# Tuning a nanobody against Peptidase P60

The target is bacterial Peptidase P60: MYRKLLLSLLTLLLAACSSTPEPPPAPRQSSAFDGFYQQWRGVPYRMGGASRAGLDCSAFTQLAYSQVLGFNLPRTTESQASIGKPVDRYRLQHGDLVFFKTGWQQYHVGVYTGAGEFIHASTSKGVIRSRLDNVYWNSRYWQARRVTQ

The starting nanobody, numbered sequentially along its chain: EVQLVESGGGLVKPGGSLRLSCAASGFTFSNYDMAWFRQAPGKEREFVSAILYNGYTDYADSVKGRFTISRDNAKNSLYLQMNSLRAEDTAVYYCAAQRAPTIPTSTVRTPDYWGQGTLVTVSS

Modelled complex:
Amino acid sequence: MYRKLLLSLLTLLLAACSSTPEPPPAPRQSSAFDGFYQQWRGVPYRMGGASRAGLDCSAFTQLAYSQVLGFNLPRTTESQASIGKPVDRYRLQHGDLVFFKTGWQQYHVGVYTGAGEFIHASTSKGVIRSRLDNVYWNSRYWQARRVTQ
Amino acid sequence: EVQLVESGGGLVKPGGSLRLSCAASGFTFSNYDMAWFRQAPGKEREFVSAILYNGYTDYADSVKGRFTISRDNAKNSLYLQMNSLRAEDTAVYYCAAQRAPTIPTSTVRTPDYWGQGTLVTVSS
Repeated sequence: MYRKLLLSLLTLLLAACSSTPEPPPAPRQSSAFDGFYQQWRGVPYRMGGASRAGLDCSAFTQLAYSQVLGFNLPRTTESQASIGKPVDRYRLQHGDLVFFKTGWQQYHVGVYTGAGEFIHASTSKGVIRSRLDNVYWNSRYWQARRVTQ
Repeated sequence: EVQLVESGGGLVKPGGSLRLSCAASGFTFSNYDMAWFRQAPGKEREFVSAILYNGYTDYADSVKGRFTISRDNAKNSLYLQMNSLRAEDTAVYYCAAQRAPTIPTSTVRTPDYWGQGTLVTVSS
């Protein structure tokens, strides 16, 4: 009786642990956007820019998609926010576009790279990697889009 | 009919405080991003502060730390608490509304609605 209760308690604990939300899928290699990030990190932010002298958030995602996927995103954050299919925040996959509302009529976009992280051209820091659960980005999160099939 | 009606303006000494209100009607208030703008005599209208439909706030650098924007969706009202007022804060203050959520834009858009304005004068 005692040993059967201990075994049942152990199996319940294992089942409880296994009933936690499954971690986000990580089946695909994330190295392609990571390689792109290594090439562009630290490039300064410049509104309307699209070069190593400076670029804005939608130019960064445009370059990332062109170089990594061979896919031509539209130039503006507004146009990027309306393409592809909506993605639930808890089902984000490598390469998904993530969108934020950063102020009065001000919007921002980055590329999700897994593990709760995204790469983007930050207005204050240039091209960096940031976390979705960071207080600033979490409070400003708007939507995500999956452009690739 | 949409209406935005500002109140609470007046004459105040430098270092003083005022609280502006904007009463909204004719639209679903909680679906709108709300903002305060101001226009001093002979100057262009300028952004002061915004509070988005989801509660996120934004401030012009010139008012950060002195002004606090808030909203009460149950009362369809927008507020601006203005502390440590300075002579350069003298302006007509306007309430503005924009439907949200909107598709993001890289260009500035005219707000959907404007109030009539309330005068704030900061003078010794």

Every structure here is a computed model, and every binding outcome is a prediction rather than a measurement.

## 1. M34->F, L52->D and I103->V

The binder's M34 grazes target W104, its L52 grazes target K101, G103 and W104, and its I103 grazes target E78 and Y107. With all three mutated, predicted affinity decreases, so the starting design remains the baseline. No reliable binding geometry emerges to explain the loss.

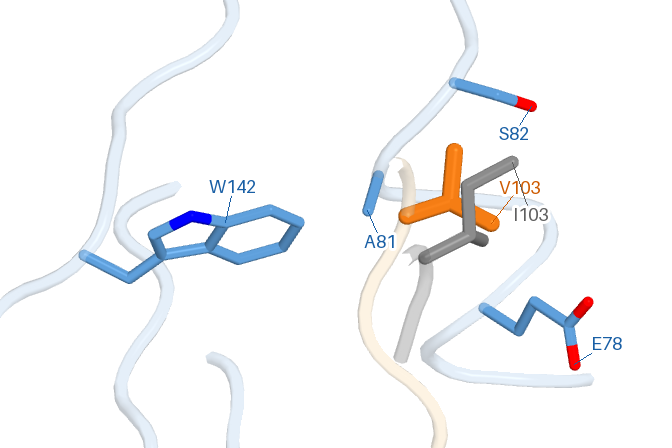
I103->V, with the old side chain gray, the new one orange, and target E78, A81, S82 and W142 blue. In every panel, a dashed line is a polar contact in that particular model; the discussion ignores those that don't recur across predictions.

## 2. D33->Y and P111->L

Binder residues D33 in CDR1 and P111 in CDR3 both rest against target W104. Mutating them gives a predicted loss. The complex cannot be modeled with confidence, but larger side chains may crowd the tryptophan.

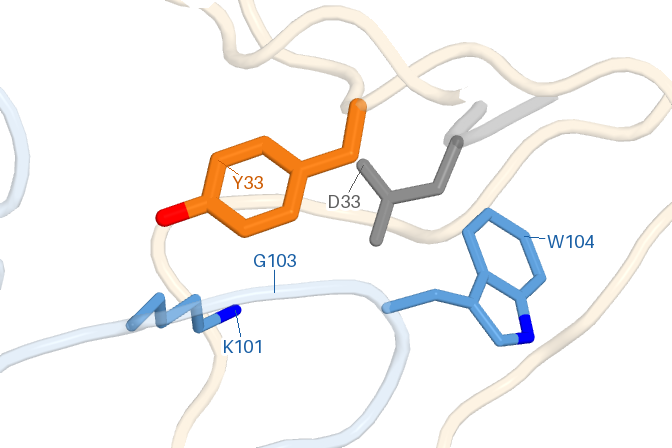
D33->Y beside target K101, G103 and W104.

## 3. Y56->L and Q98->E

In CDR2, Y56 contacts target T102 and R140, hydrogen-bonding to R140 and the T102 backbone. In CDR3, Q98 lies against target W104 and Q105 and hydrogen-bonds to the latter.

Predicted affinity increases, and this design becomes the baseline. L56 keeps only the packing against R140, E98 retains glutamine's contacts, and binder R109 loses a backbone hydrogen bond to Q105. Leucine may suit the hydrocarbon stem of R140, though this design cannot separate the two mutations.

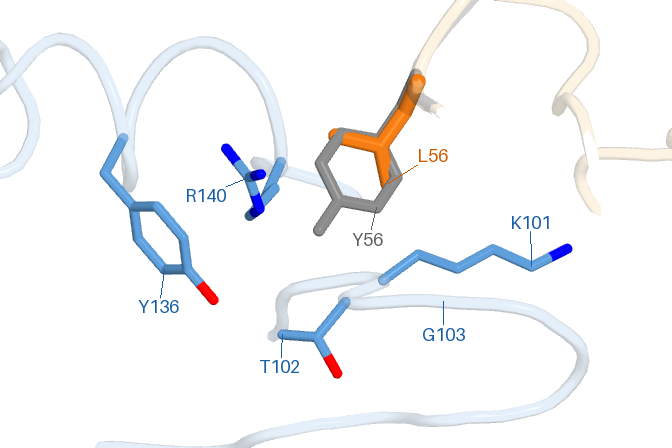
Y56->L near target T102, Y136 and R140.

## 4. M34->R, A35->W and P104->L

On the binder, M34 skims target W104, A35 sits against it, and P104 meets target E78 and W142. The predicted loss is large, and the nanobody's placement becomes uncertain. Tryptophan may not fit alanine's space, and position 34 usually points into the nanobody core, where charge is costly.

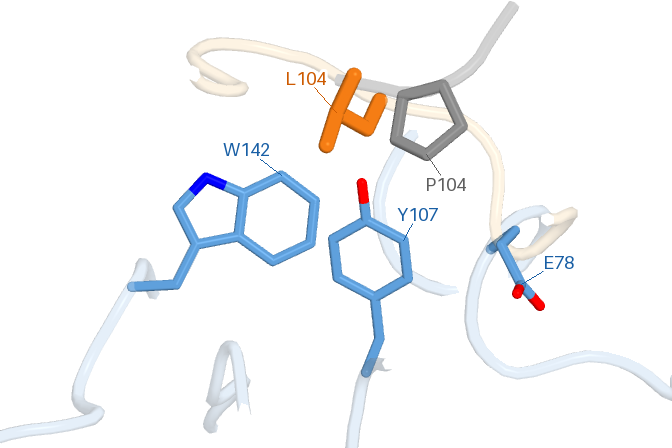
P104->L laid onto the earlier design's pose, with target E78, Y107 and W142.

## 5. L56->G and R109->Y

Binder L56 leans on target R140, while binder R109 contacts target Q105 and hydrogen-bonds to target Y107. Predicted affinity decreases.

G56 only brushes target S139 and R140, and Y109 keeps the Q105 contact without the hydrogen bond. These losses seem to outweigh a new bond from the binder's T57 backbone to R140 and new packing of its I103 against target A81.

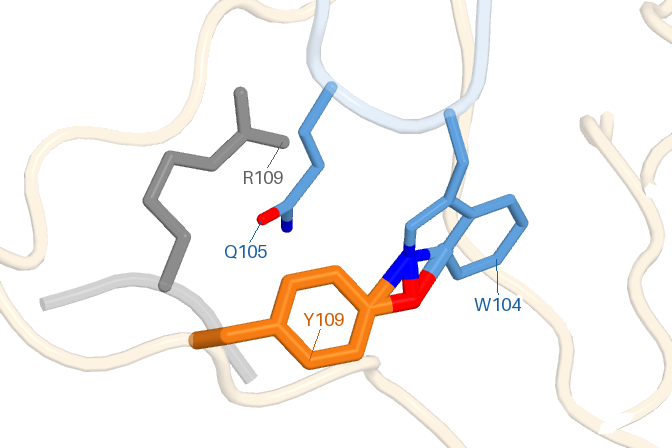
R109->Y with target W104 and Q105, the old binder laid onto the new pose.

## 6. D58->L and R109->S

D58 in CDR2 touches target G103 and hydrogen-bonds to the target's W104 backbone, while binder R109 engages target Q105 and Y107. Predicted affinity falls sharply. There is no dependable model of the contacts, but removing two polar anchors is a plausible cause.

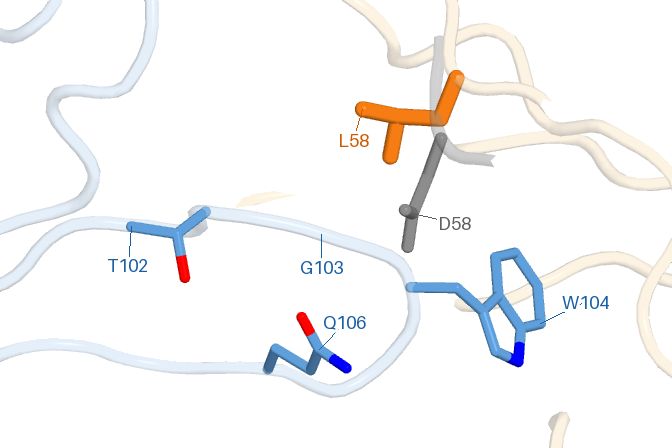
D58->L beside target G103, W104 and Q106.

## 7. D33->T

In the baseline, binder D33 forms a salt bridge with target K101 and flanks target W104. This single mutation brings a large predicted loss. Although the new arrangement is unclear, threonine cannot supply the negative charge that pairs with lysine, which probably contributes.

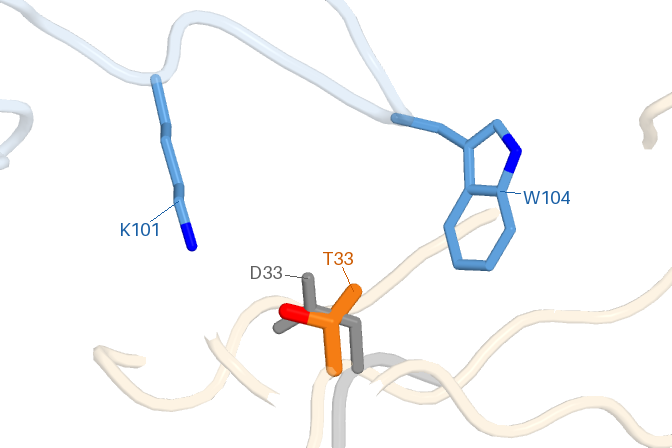
D33->T with target K101 and W104.

## 8. P101->A

P101 in CDR3 lies against target W142. With alanine, predicted affinity increases, and the mutation joins the baseline. A101 makes no lasting contact itself, but neighboring A100 gains a backbone hydrogen bond to target K101. Removing proline's rigid ring may let the loop settle into that bond.

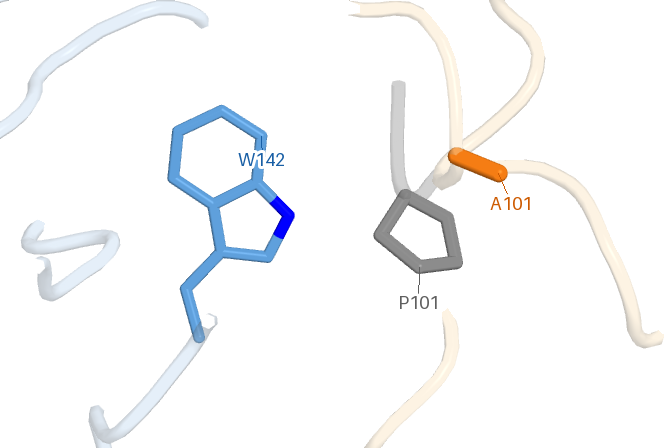
P101->A next to target W142.

## 9. I103->V

Binder I103 now touches target S82. Shortening it leaves predicted affinity about the same, and the baseline keeps isoleucine. V103 reaches both A81 and S82 on the target helix, suggesting that either branched hydrophobic residue fits.

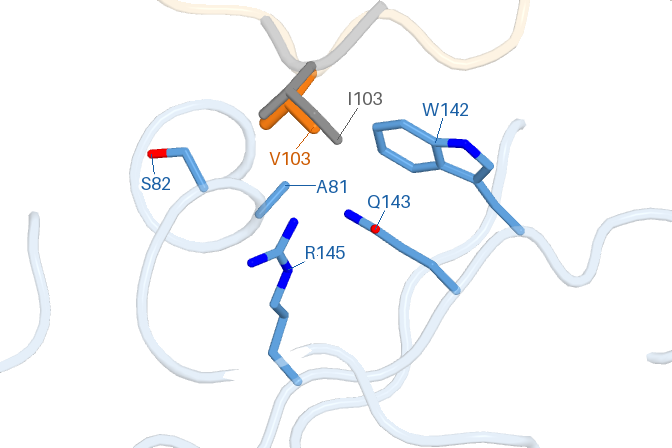
I103->V near target A81, S82 and W142.

## 10. A101->D and I103->V

Binder A101 has no regular partner on the target, and binder I103 contacts target S82. There is no clear predicted gain or loss, so neither mutation is kept. V103 only grazes target A81 and W142. D101 remains unengaged, which may be why its charge is tolerated.

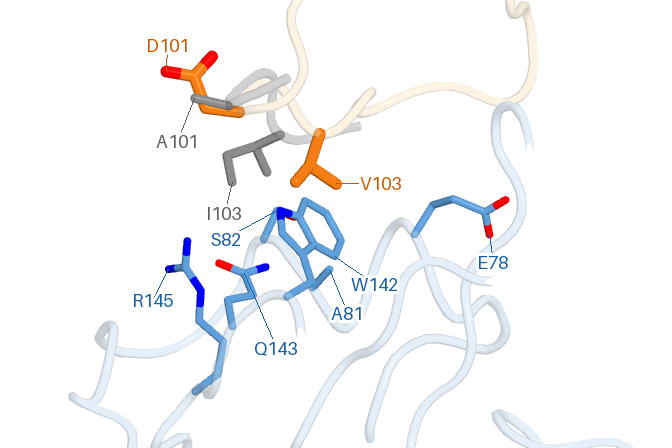
A101->D and I103->V with target A81, S82 and W142.

## 11. P111->F

The ring of binder P111 sits against target W104. Predicted affinity decreases steeply, and no convincing binding mode emerges. As with leucine in design 2, a bulkier residue may take up room that the tryptophan needs, or the loop may depend on proline's shape.

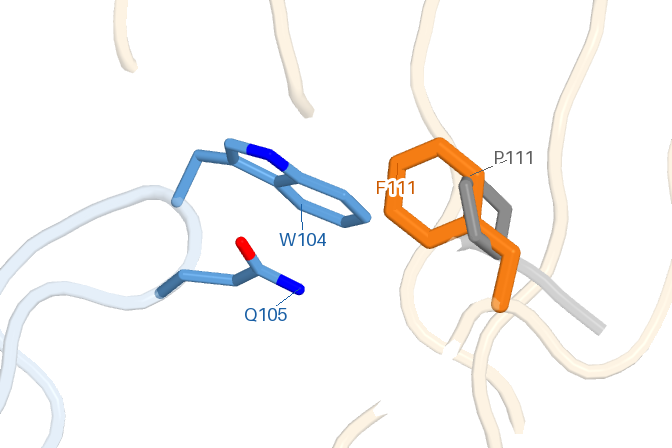
P111->F beside target W104 and Q105.

## 12. D58->L and S106->H

Binder D58 contacts target G103 and bonds to the target's W104 backbone, while binder S106 just reaches target E78. The result is a large predicted loss.

L58 still meets G103, but its side chain cannot accept a hydrogen bond. H106 holds no persistent contact, and binder R109 stops packing against target Q105. Both designs containing D58->L fare badly, which implicates the missing bond, although neither isolates it.

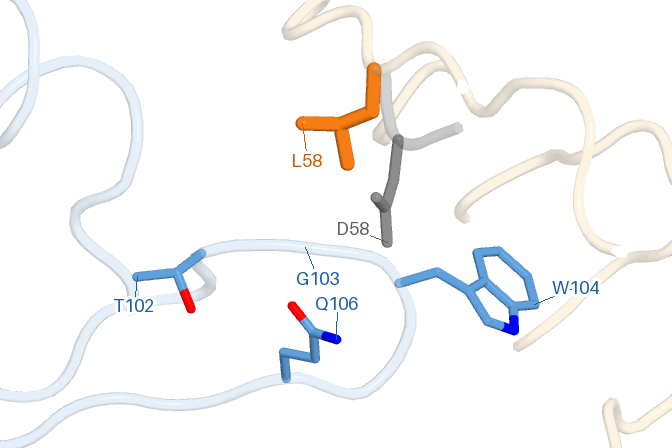
D58->L with target T102, G103, W104 and Q106.

## 13. E98->Q

Binder E98 lies against target W104 and Q105, hydrogen-bonding to Q105. Restoring glutamine leaves predicted affinity essentially unchanged, and E98 stays. Q98 makes the same contacts, though binder R109 loses its packing against Q105. Charge appears unimportant here, which points to Y56->L as the likelier source of the predicted gain in design 3.

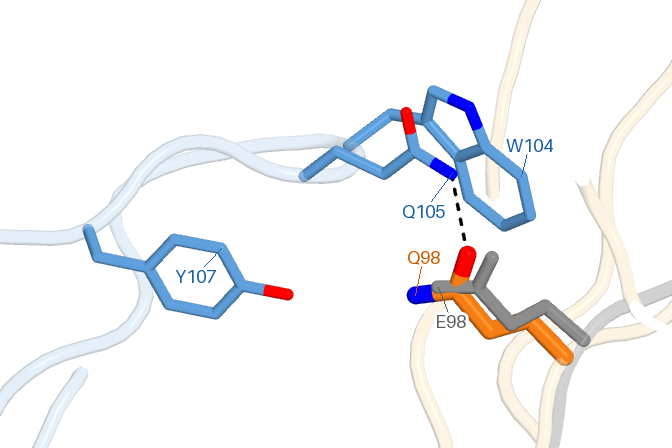
E98->Q near target W104, Q105 and Y107.

## 14. R99->N, I103->V and P104->K

Within CDR3, R99 has no stable target contact, I103 touches target S82, and P104 covers target E78, Y107 and W142. Together the mutations yield a predicted gain, and all three enter the baseline.

V103 now occupies the target patch of E78, A81, Y107 and W142, K104 lies along target Q105, and N99 remains unengaged. Losing the proline may let the loop shift, but no single mutation can be credited.

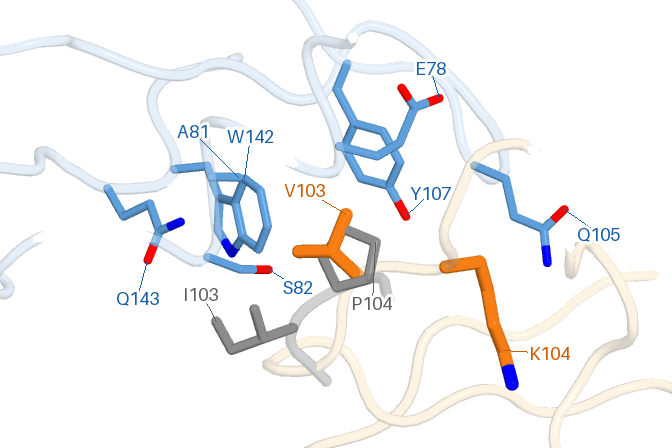
I103->V and P104->K with target E78, A81, Q105, Y107 and W142.

## 15. V103->I

Binder V103 nestles among target E78, A81, Y107 and W142. Predicted affinity holds roughly level with isoleucine, so valine stays. I103 keeps all those contacts except Y107. The two residues again look interchangeable, suggesting that design 14 owes its predicted gain to R99->N, P104->K or both.

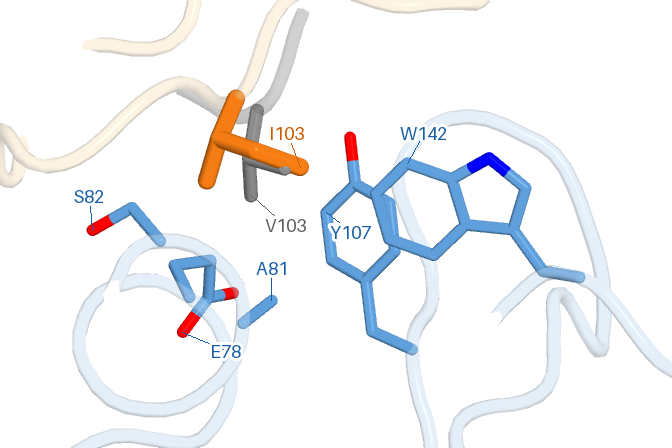
V103->I among target E78, A81, Y107 and W142.

## 16. L56->D

Binder L56 rests against target T102 and R140. Predicted affinity decreases greatly, and the baseline stands. D56 makes only glancing contact with target S139 and R140, forming no salt bridge despite the nearby arginine. The site seems to reward nonpolar packing more than an opposite charge.

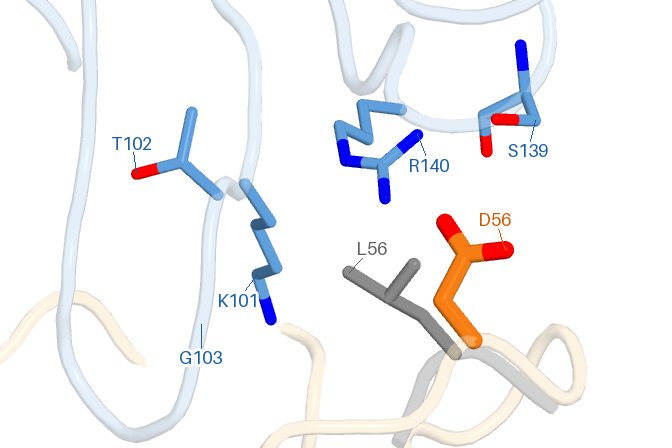
L56->D near target T102, S139 and R140.

## What the predictions favor

Design 14 is the best overall, carrying Y56->L, Q98->E, R99->N, P101->A, I103->V and P104->K. Its predicted gain over the start is large, and its interface is modeled with moderate confidence.

Its sequence: EVQLVESGGGLVKPGGSLRLSCAASGFTFSNYDMAWFRQAPGKEREFVSAILYNGLTDYADSVKGRFTISRDNAKNSLYLQMNSLRAEDTAVYYCAAENAATVKTSTVRTPDYWGQGTLVTVSS

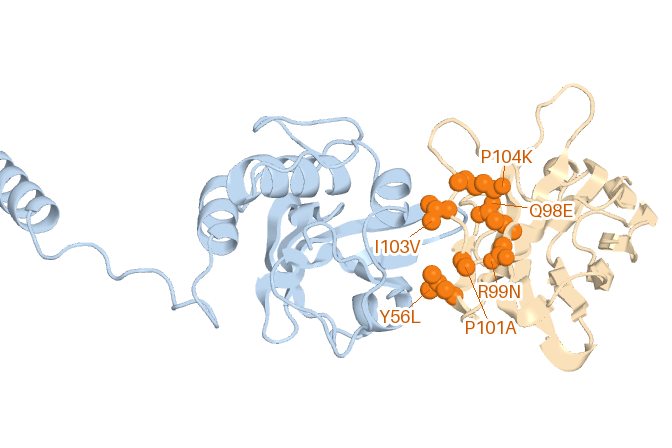
The final complex, with the target pale blue, the binder pale orange and side chains that differ from the start as orange spheres.

The predictions favor a binder that surrounds target W104, here with D33, A35, F37, F47, A50, E98 and P111. Beside that pocket, they favor aspartate at binder position 33 to pair with target K101, and probably at 58 to bond with the W104 backbone. Binder position 98 can hydrogen-bond to target Q105 with either glutamate or glutamine. Binder R109 links target E78 and Q105, though it is never mutated alone.

Nonpolar side chains suit two other binder positions: leucine at 56 against target T102 and R140, and valine or isoleucine at 103 against the patch around target W142. CDR3 does better with alanine than proline at 101, and possibly with lysine at 104.

The predictions argue against enlarging binder P111, removing the aspartates at 33 and 58, or placing aspartate at 56. Glycine at 56 and bulk at 35 also look unfavorable, although that evidence comes only from combined mutations.